# Tuning a minibinder against aspartate ammonia-lyase

The target is a bacterial aspartate ammonia-lyase.

Target sequence: MSSLHIGAAGELLVQYRLLRLGIDSARLTTDSGVDLVAYSSEDNTARTIQVKSTDKPVRAGGKGALALGWSLPVDLHAELLATVLLSTDTVWLFTRDEARELASPRARDTMLLNWYVDPTVRGNLAQHQVEAHRIEHKASVLIG

Starting binder: MKELNLSGFTKEEQALILKIEARSEKIIALIEAGKNSEEIKKEFAEHRKEFAEFEKELEKRKQ

In silico complex, binder last:
């Protein structure tokens, strides 16, 4: 069992998924709040992406229903956020503004973007909103 | 500088990841230097080939 999920595995997965959608990207090695740069040769422009990964859902509040969640800095620098669930190789994509609107405050300098796994549990994002953020649907709109 | 933790990958996968990362560094440098899109496109074409090789290595894990 790979006990250490590789910290870069999520970034590689996002690059791979973008490539399957016809979008080139390059991985940065600095700790700048940007993990990937997606590139368009048509207008020689780049979009910045921060990637956040998790292995599995956890119980909300330790005892509640299972939720997927990612901790974000409140000063999110990248233009886009990609969230990754490594256990299913699922990727969602958000603009910085969408991420800020959808996330809940968690600490002075962090916020939590999450939703329940069970579609019958309400209170976060509705499941149609979650599906609409899948990278397969959002990448062409946000990166283009 | 963040380090890429490769311990969950096979030796063959690790070699390809390092190749991909070296290409990414070159591409980022070209973008930062303001090089023209033709030069950057050529590097991304090689990058895509390296990802295709990586995909083939990953597929070997399927039984």

Every structure here, and every gain, loss or tie, is computed rather than measured.

## Mutant 1: F54L

Once F54L is in the binder's second helix, predicted affinity is higher. Neither Phe54 nor Leu54 keeps steady contact with the target, but binder Leu4 now reaches target Leu12. The smaller side chain may help indirectly, by letting nearby parts settle. This mutant becomes the template, the design on which further substitutions are made.

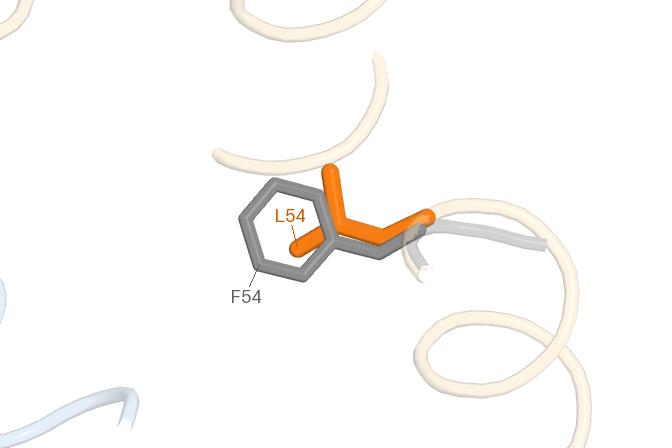
F54L, with the old side chain gray and the new one orange; target residues, blue in other close-ups, are too distant to appear. Here and below, any dashes link polar atoms that lie close in one sampled model; the text goes by what most predictions agree on, which may be fewer bonds.

## Mutant 2: E25Q/K41N

The E25Q/K41N variant's modelled grip is tighter than before. In the first helix, Glu25 has no steady partner, whereas Gln25 hydrogen-bonds to the backbone of target Arg27. In the second, Lys41 rests against target Ser41, while Asn41 only grazes it and Tyr39. Glutamine's amide can donate a hydrogen bond, unlike charged glutamate, which could explain the gain, though either substitution may contribute. Both are carried forward.

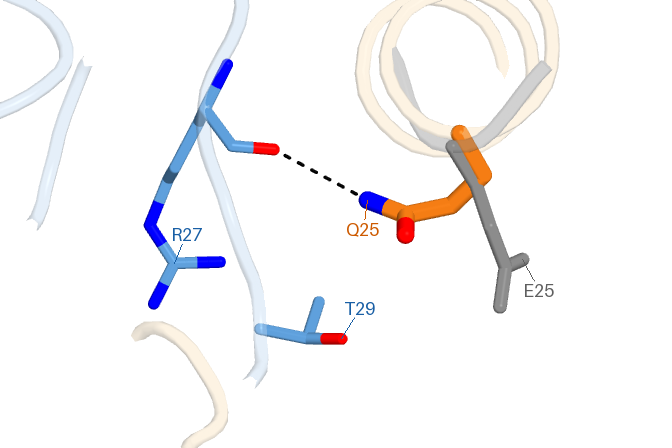
E25Q beside target Arg27 and Thr29.

## Mutant 3: L16V/L58V

On this prediction, L16V/L58V would make binding stronger. Position 16, in the first helix, has no lasting target contact either way. Late in the second helix, Leu58 touches target Leu4, and Val58 adds target Ser3. Binder Leu54 also gains target Leu4, and binder Phe51 gains target Tyr16. Less bulk may let this helix sit closer. Both substitutions join the template.

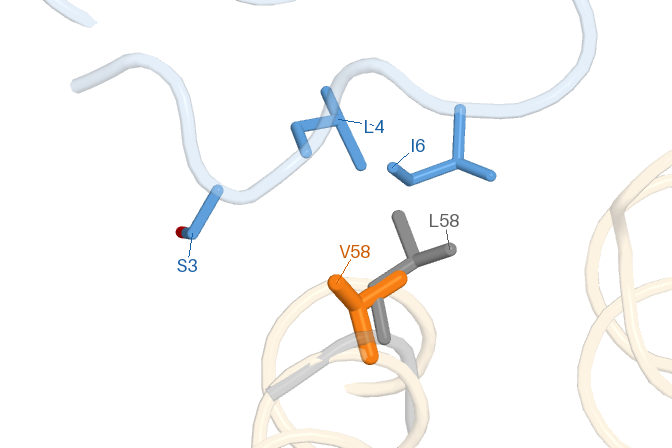
L58V with target Ser3, Leu4 and Ile6.

## Mutant 4: H47Q

With H47Q in the second helix, computed affinity is about unchanged. His47 hydrogen-bonds to the backbone of target Ser25, while Gln47 merely brushes Ser25 and Gln15. Binder Leu4 also loses target Leu12. The hydrogen bond appears dispensable, but the template keeps His47.

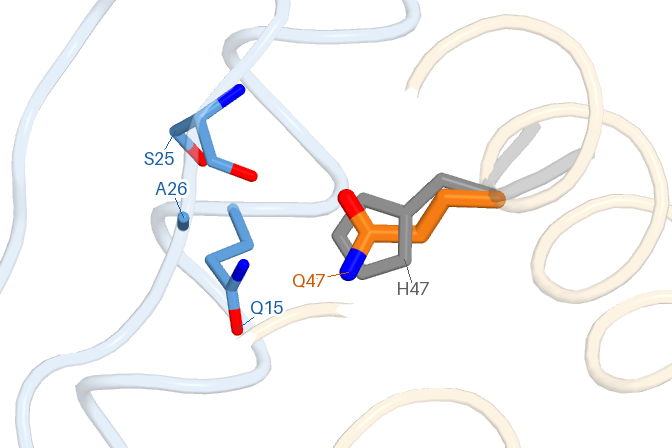
H47Q near target Gln15, Ser25 and Ala26.

## Mutant 5: I17M/F51Q

The I17M/F51Q variant's predicted grip is far looser, and it cannot be placed reliably on the target. In the template, Ile17 on the first helix meets target Leu12, and Phe51 on the second covers target Leu12, Gln15, Tyr16 and Leu19. Polar glutamine probably replaces the ring poorly on this largely hydrophobic patch, though methionine may share the blame. Neither is kept.

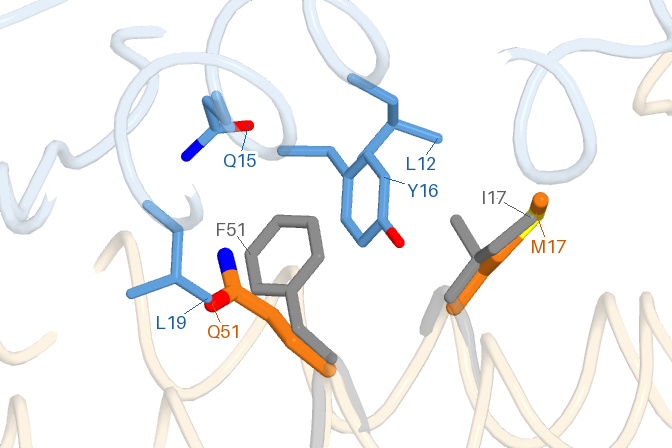
F51Q and I17M laid onto the template's pose, with target Leu12, Gln15, Tyr16 and Leu19.

## Mutant 6: S37M

S37M is predicted to make little difference to binding. At the start of the second helix, Ser37 touches target Asn44. The longer Met37 also reaches target Tyr39, as does binder Ile31. However, binder Leu4 loses target Glu11 and Leu12, and binder Phe9 loses target Ile6. Gains at one end may offset losses at the other, and the template stands.

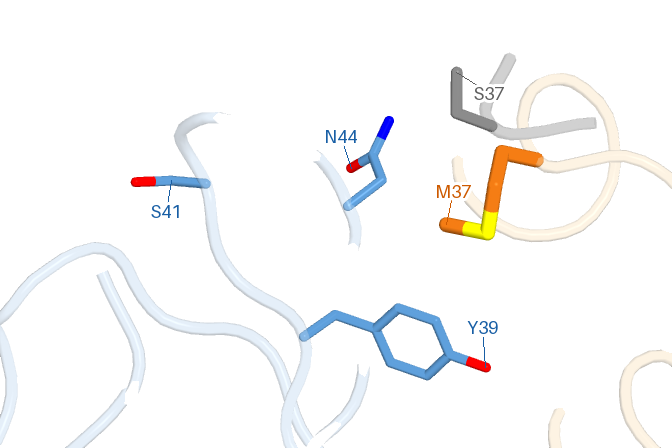
S37M alongside target Tyr39, Ser41 and Asn44.

## Mutant 7: N5F

Once N5F is in the binder's opening loop, expected affinity is lower. Asn5 skims target Ala8 and Ala9, whereas Phe5 settles against Ala8. Although some contacts form elsewhere, binder Leu4 loses target Glu11, and binder Glu55 loses its hydrogen bond and packing with target Tyr16. Accommodating the ring may shift the binder unfavorably, and Asn5 stays.

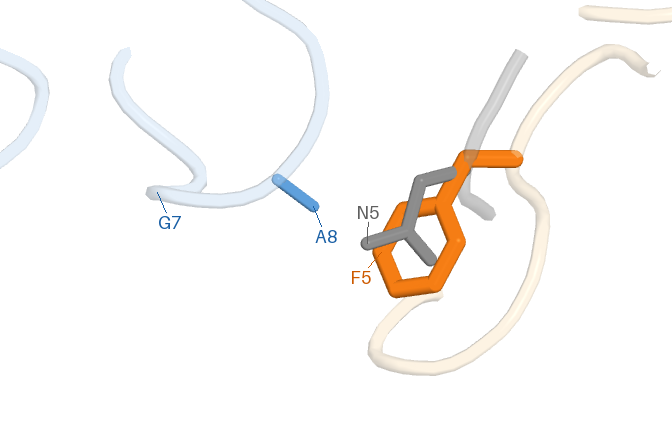
N5F next to target Gly7 and Ala8.

## Mutant 8: I31L

The I31L variant's modelled grip is no tighter or looser than before. Near the end of the first helix, Ile31 just reaches target Tyr39, and Leu31 lies more fully against it. Either hydrophobic shape seems acceptable here. The template is unchanged.

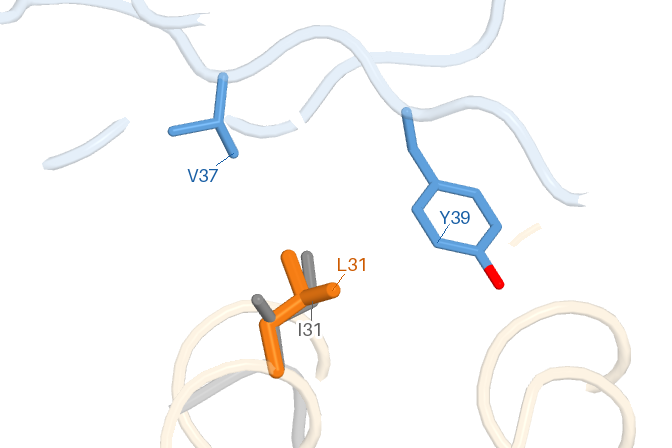
I31L with target Val37 and Tyr39.

## Mutant 9: L4K/F9M

On this prediction, L4K/F9M would make binding much weaker. In the opening loop, binder Leu4 nestles among target Glu11, Leu12 and Arg27, but Lys4 only grazes Arg27. Met9 touches target Leu4 instead of Phe9's partners, Ile6 and Ala9. Lost hydrophobic packing and a positive charge near arginine are plausible causes, although the substitutions' effects cannot be separated. Both are dropped.

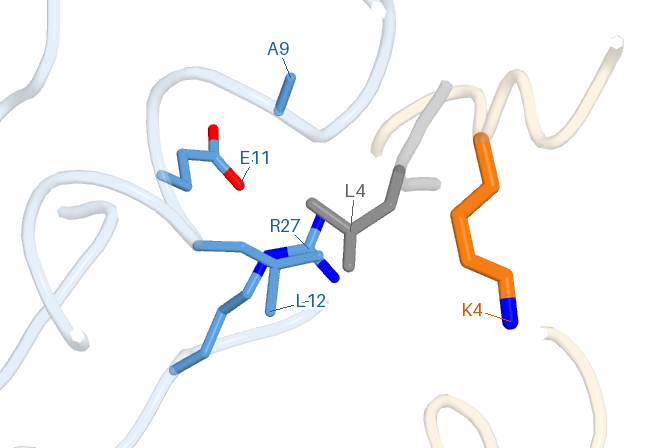
L4K among target Ala9, Glu11, Leu12 and Arg27.

## Mutant 10: I28V/N41L

With I28V/N41L in place, predicted affinity stays about level. Ile28, in the first helix, spans target Ala26, Leu28 and Val37, while the shorter Val28 retains only Leu28. Meanwhile, Leu41 rests against target Tyr39 and Ser41, which Asn41 hardly reaches. One change may compensate for the other. Neither enters the template.

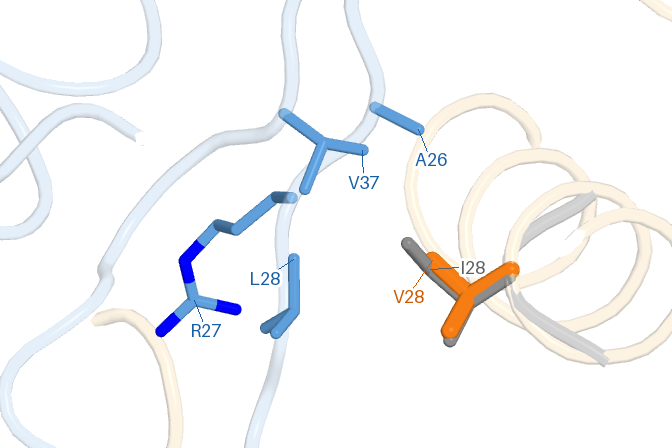
I28V facing target Ala26, Arg27, Leu28 and Val37.

## Mutant 11: L54F/V58L

The L54F/V58L variant's computed grip is looser. These substitutions restore the second helix's starting residues at both positions. Phe54 contacts target Leu12 instead of target Leu4, and Leu58 loses valine's contacts with target Ser3 and Leu4. This supports the idea that smaller side chains fit better here. Leu54 and Val58 remain.

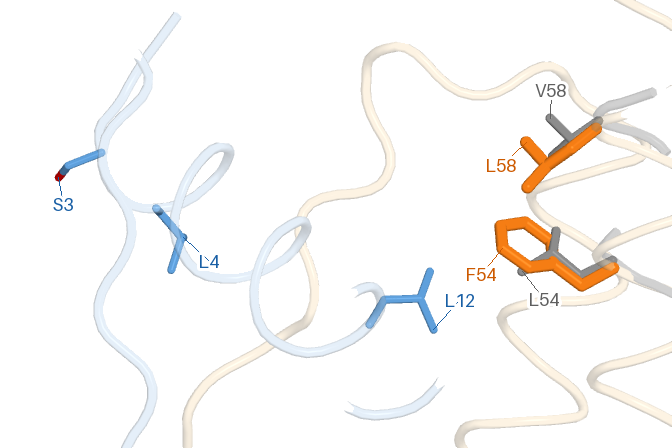
V58L and L54F with target Ser3, Leu4 and Leu12.

## Mutant 12: F44Y/R61K

F44Y/R61K is predicted to make binding far weaker, leaving no trustworthy bound arrangement. Both positions lie in the second helix. Phe44 sits against target Asp24, Ser25, Ala26 and Tyr39, whereas Arg61 has no steady partner. Tyrosine's added hydroxyl is therefore the likelier culprit, perhaps lacking room or a hydrogen-bond partner, but it is not tested alone. The template keeps both original residues.

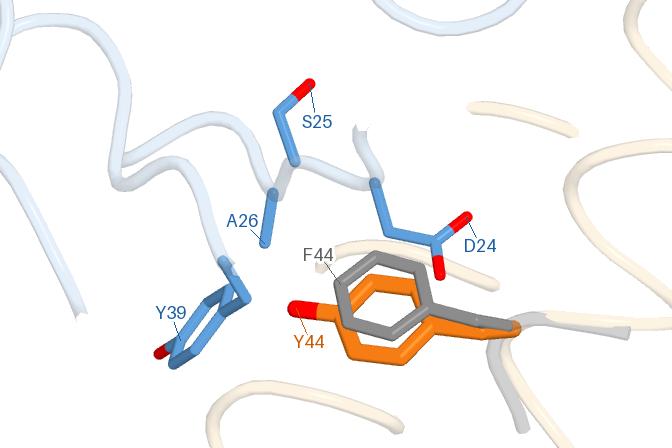
F44Y beside target Asp24, Ser25, Ala26 and Tyr39.

## Mutant 13: I17M/N36Y

Once I17M/N36Y is in the sequence, modelled affinity is much lower. Met17 touches target Leu12, as Ile17 does. In the loop between the helices, Tyr36 loses asparagine's faint contact with target Asn44. Elsewhere, binder Lys2 trades its backbone hydrogen bond to target Arg27 for a salt bridge with Glu11, while binder Leu4 and Leu54 lose target Glu11 and Leu4, respectively. The local contacts do not explain so large a drop. Neither substitution is retained.

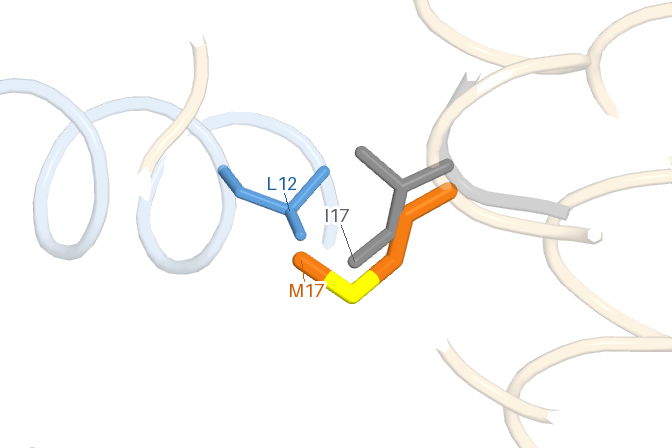
I17M against target Leu12.

## Mutant 14: S24V/S37H

The S24V/S37H variant's expected grip is far looser, and its position on the target is uncertain. Ser24, in the first helix, fits against target Ala26 and Arg27 and hydrogen-bonds to the latter's backbone. Valine removes the hydroxyl and adds bulk, which probably disrupts this close approach. Position 37, beside target Asn44, tolerates methionine, though histidine could still do harm. The template stays as it is.

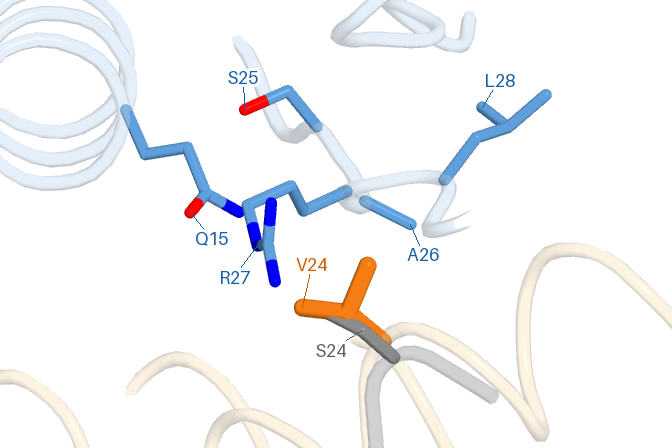
S24V laid onto the template's pose, with target Gln15, Ser25, Ala26, Arg27 and Leu28.

## Mutant 15: S7A/I17M

On this prediction, S7A/I17M would weaken binding. Loop position 7 has no steady target contact before or after, and Met17 still meets target Leu12. Binder Lys2, Leu4 and Leu54 suffer the same losses as in mutant 13. That repetition suggests that replacing branched isoleucine with flexible methionine unsettles the interface, although I17M never appears alone. Both substitutions are discarded.

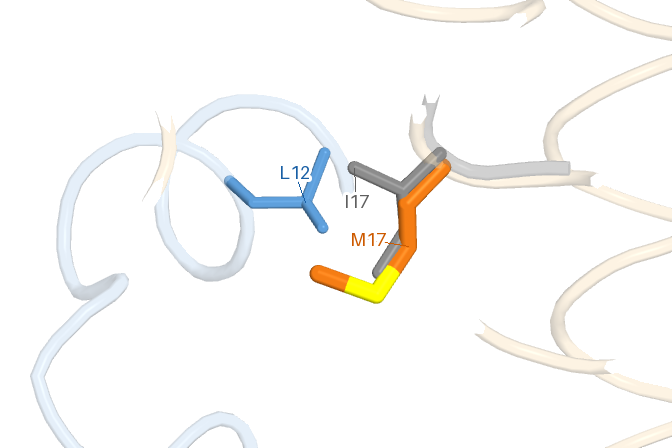
I17M with target Leu12.

## Mutant 16: I28H/N41R

With I28H/N41R in the helices, predicted affinity is far lower. His28 keeps isoleucine's partners and adds a hydrogen bond to the backbone of target Arg27, while Arg41 loses even asparagine's light contacts. Despite some gains elsewhere, binder Ile27 and Phe44 lose target Ala26, and binder Ile40 loses target Tyr39. A polar ring may disturb this hydrophobic cluster, though arginine could contribute too. Neither is adopted.

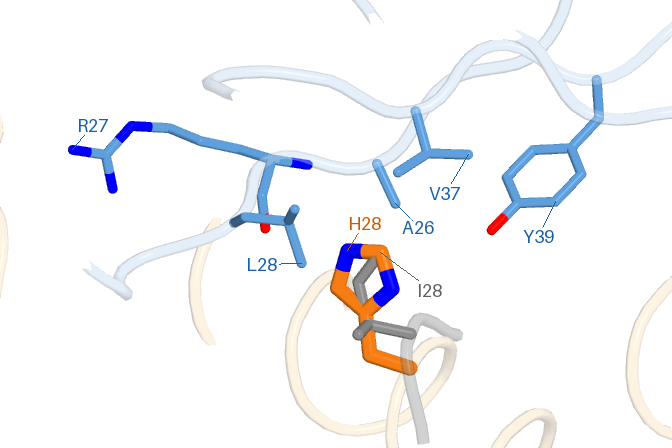
I28H amid target Ala26, Arg27, Leu28, Val37 and Tyr39.

## What this target wants from a binder

The best design is mutant 3, carrying L16V/E25Q/K41N/F54L/L58V. Its predicted binding is far better than the starting binder's, and its interface is modelled with confidence.

Final sequence: MKELNLSGFTKEEQAVILKIEARSQKIIALIEAGKNSEEINKEFAEHRKEFAELEKEVEKRKQ

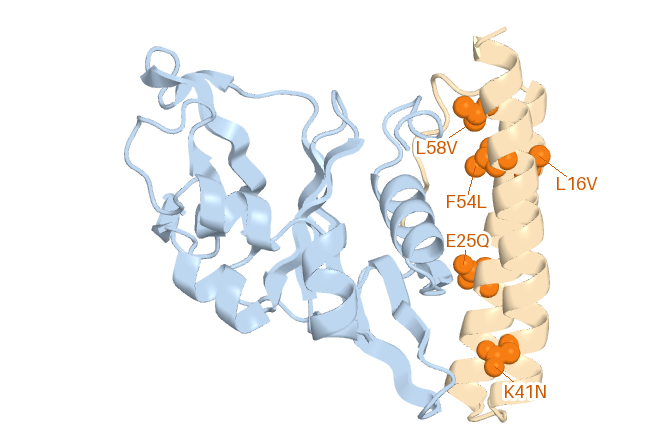
The final complex, with the target pale blue, the binder pale orange and side chains that differ from the start as orange spheres.

The predictions favor hydrophobic coverage of two target surfaces. Binder Ile28 and Phe44 cover the strands around target Ala26, while binder Leu4, Ile17 and Phe51 gather around the helix bearing target Leu12. Nearby, binder Phe9 meets target Ile6 and Ala9, and the compact Leu54 and Val58 suit the target's N-terminal stretch.

The favored design also addresses the backbone of target Arg27 with neutral polar side chains, a small Ser24 and a longer Gln25. Binder Lys2, Glu21, Arg48 and Glu55 form salt bridges with target Asp35, Arg27, Asp24 and Arg20, respectively, although no mutant tests them. Binder positions 31, 37 and 47 each tolerate an alternative.

The predictions argue against polar or charged replacements at binder positions 4, 28 and 51, tyrosine at 44, methionine at 17, and extra bulk at 5, 24, 54 or 58. Most of these warnings are inferred from paired substitutions. Overall, they favor preserving the surrounding fit over adding a new contact at its expense.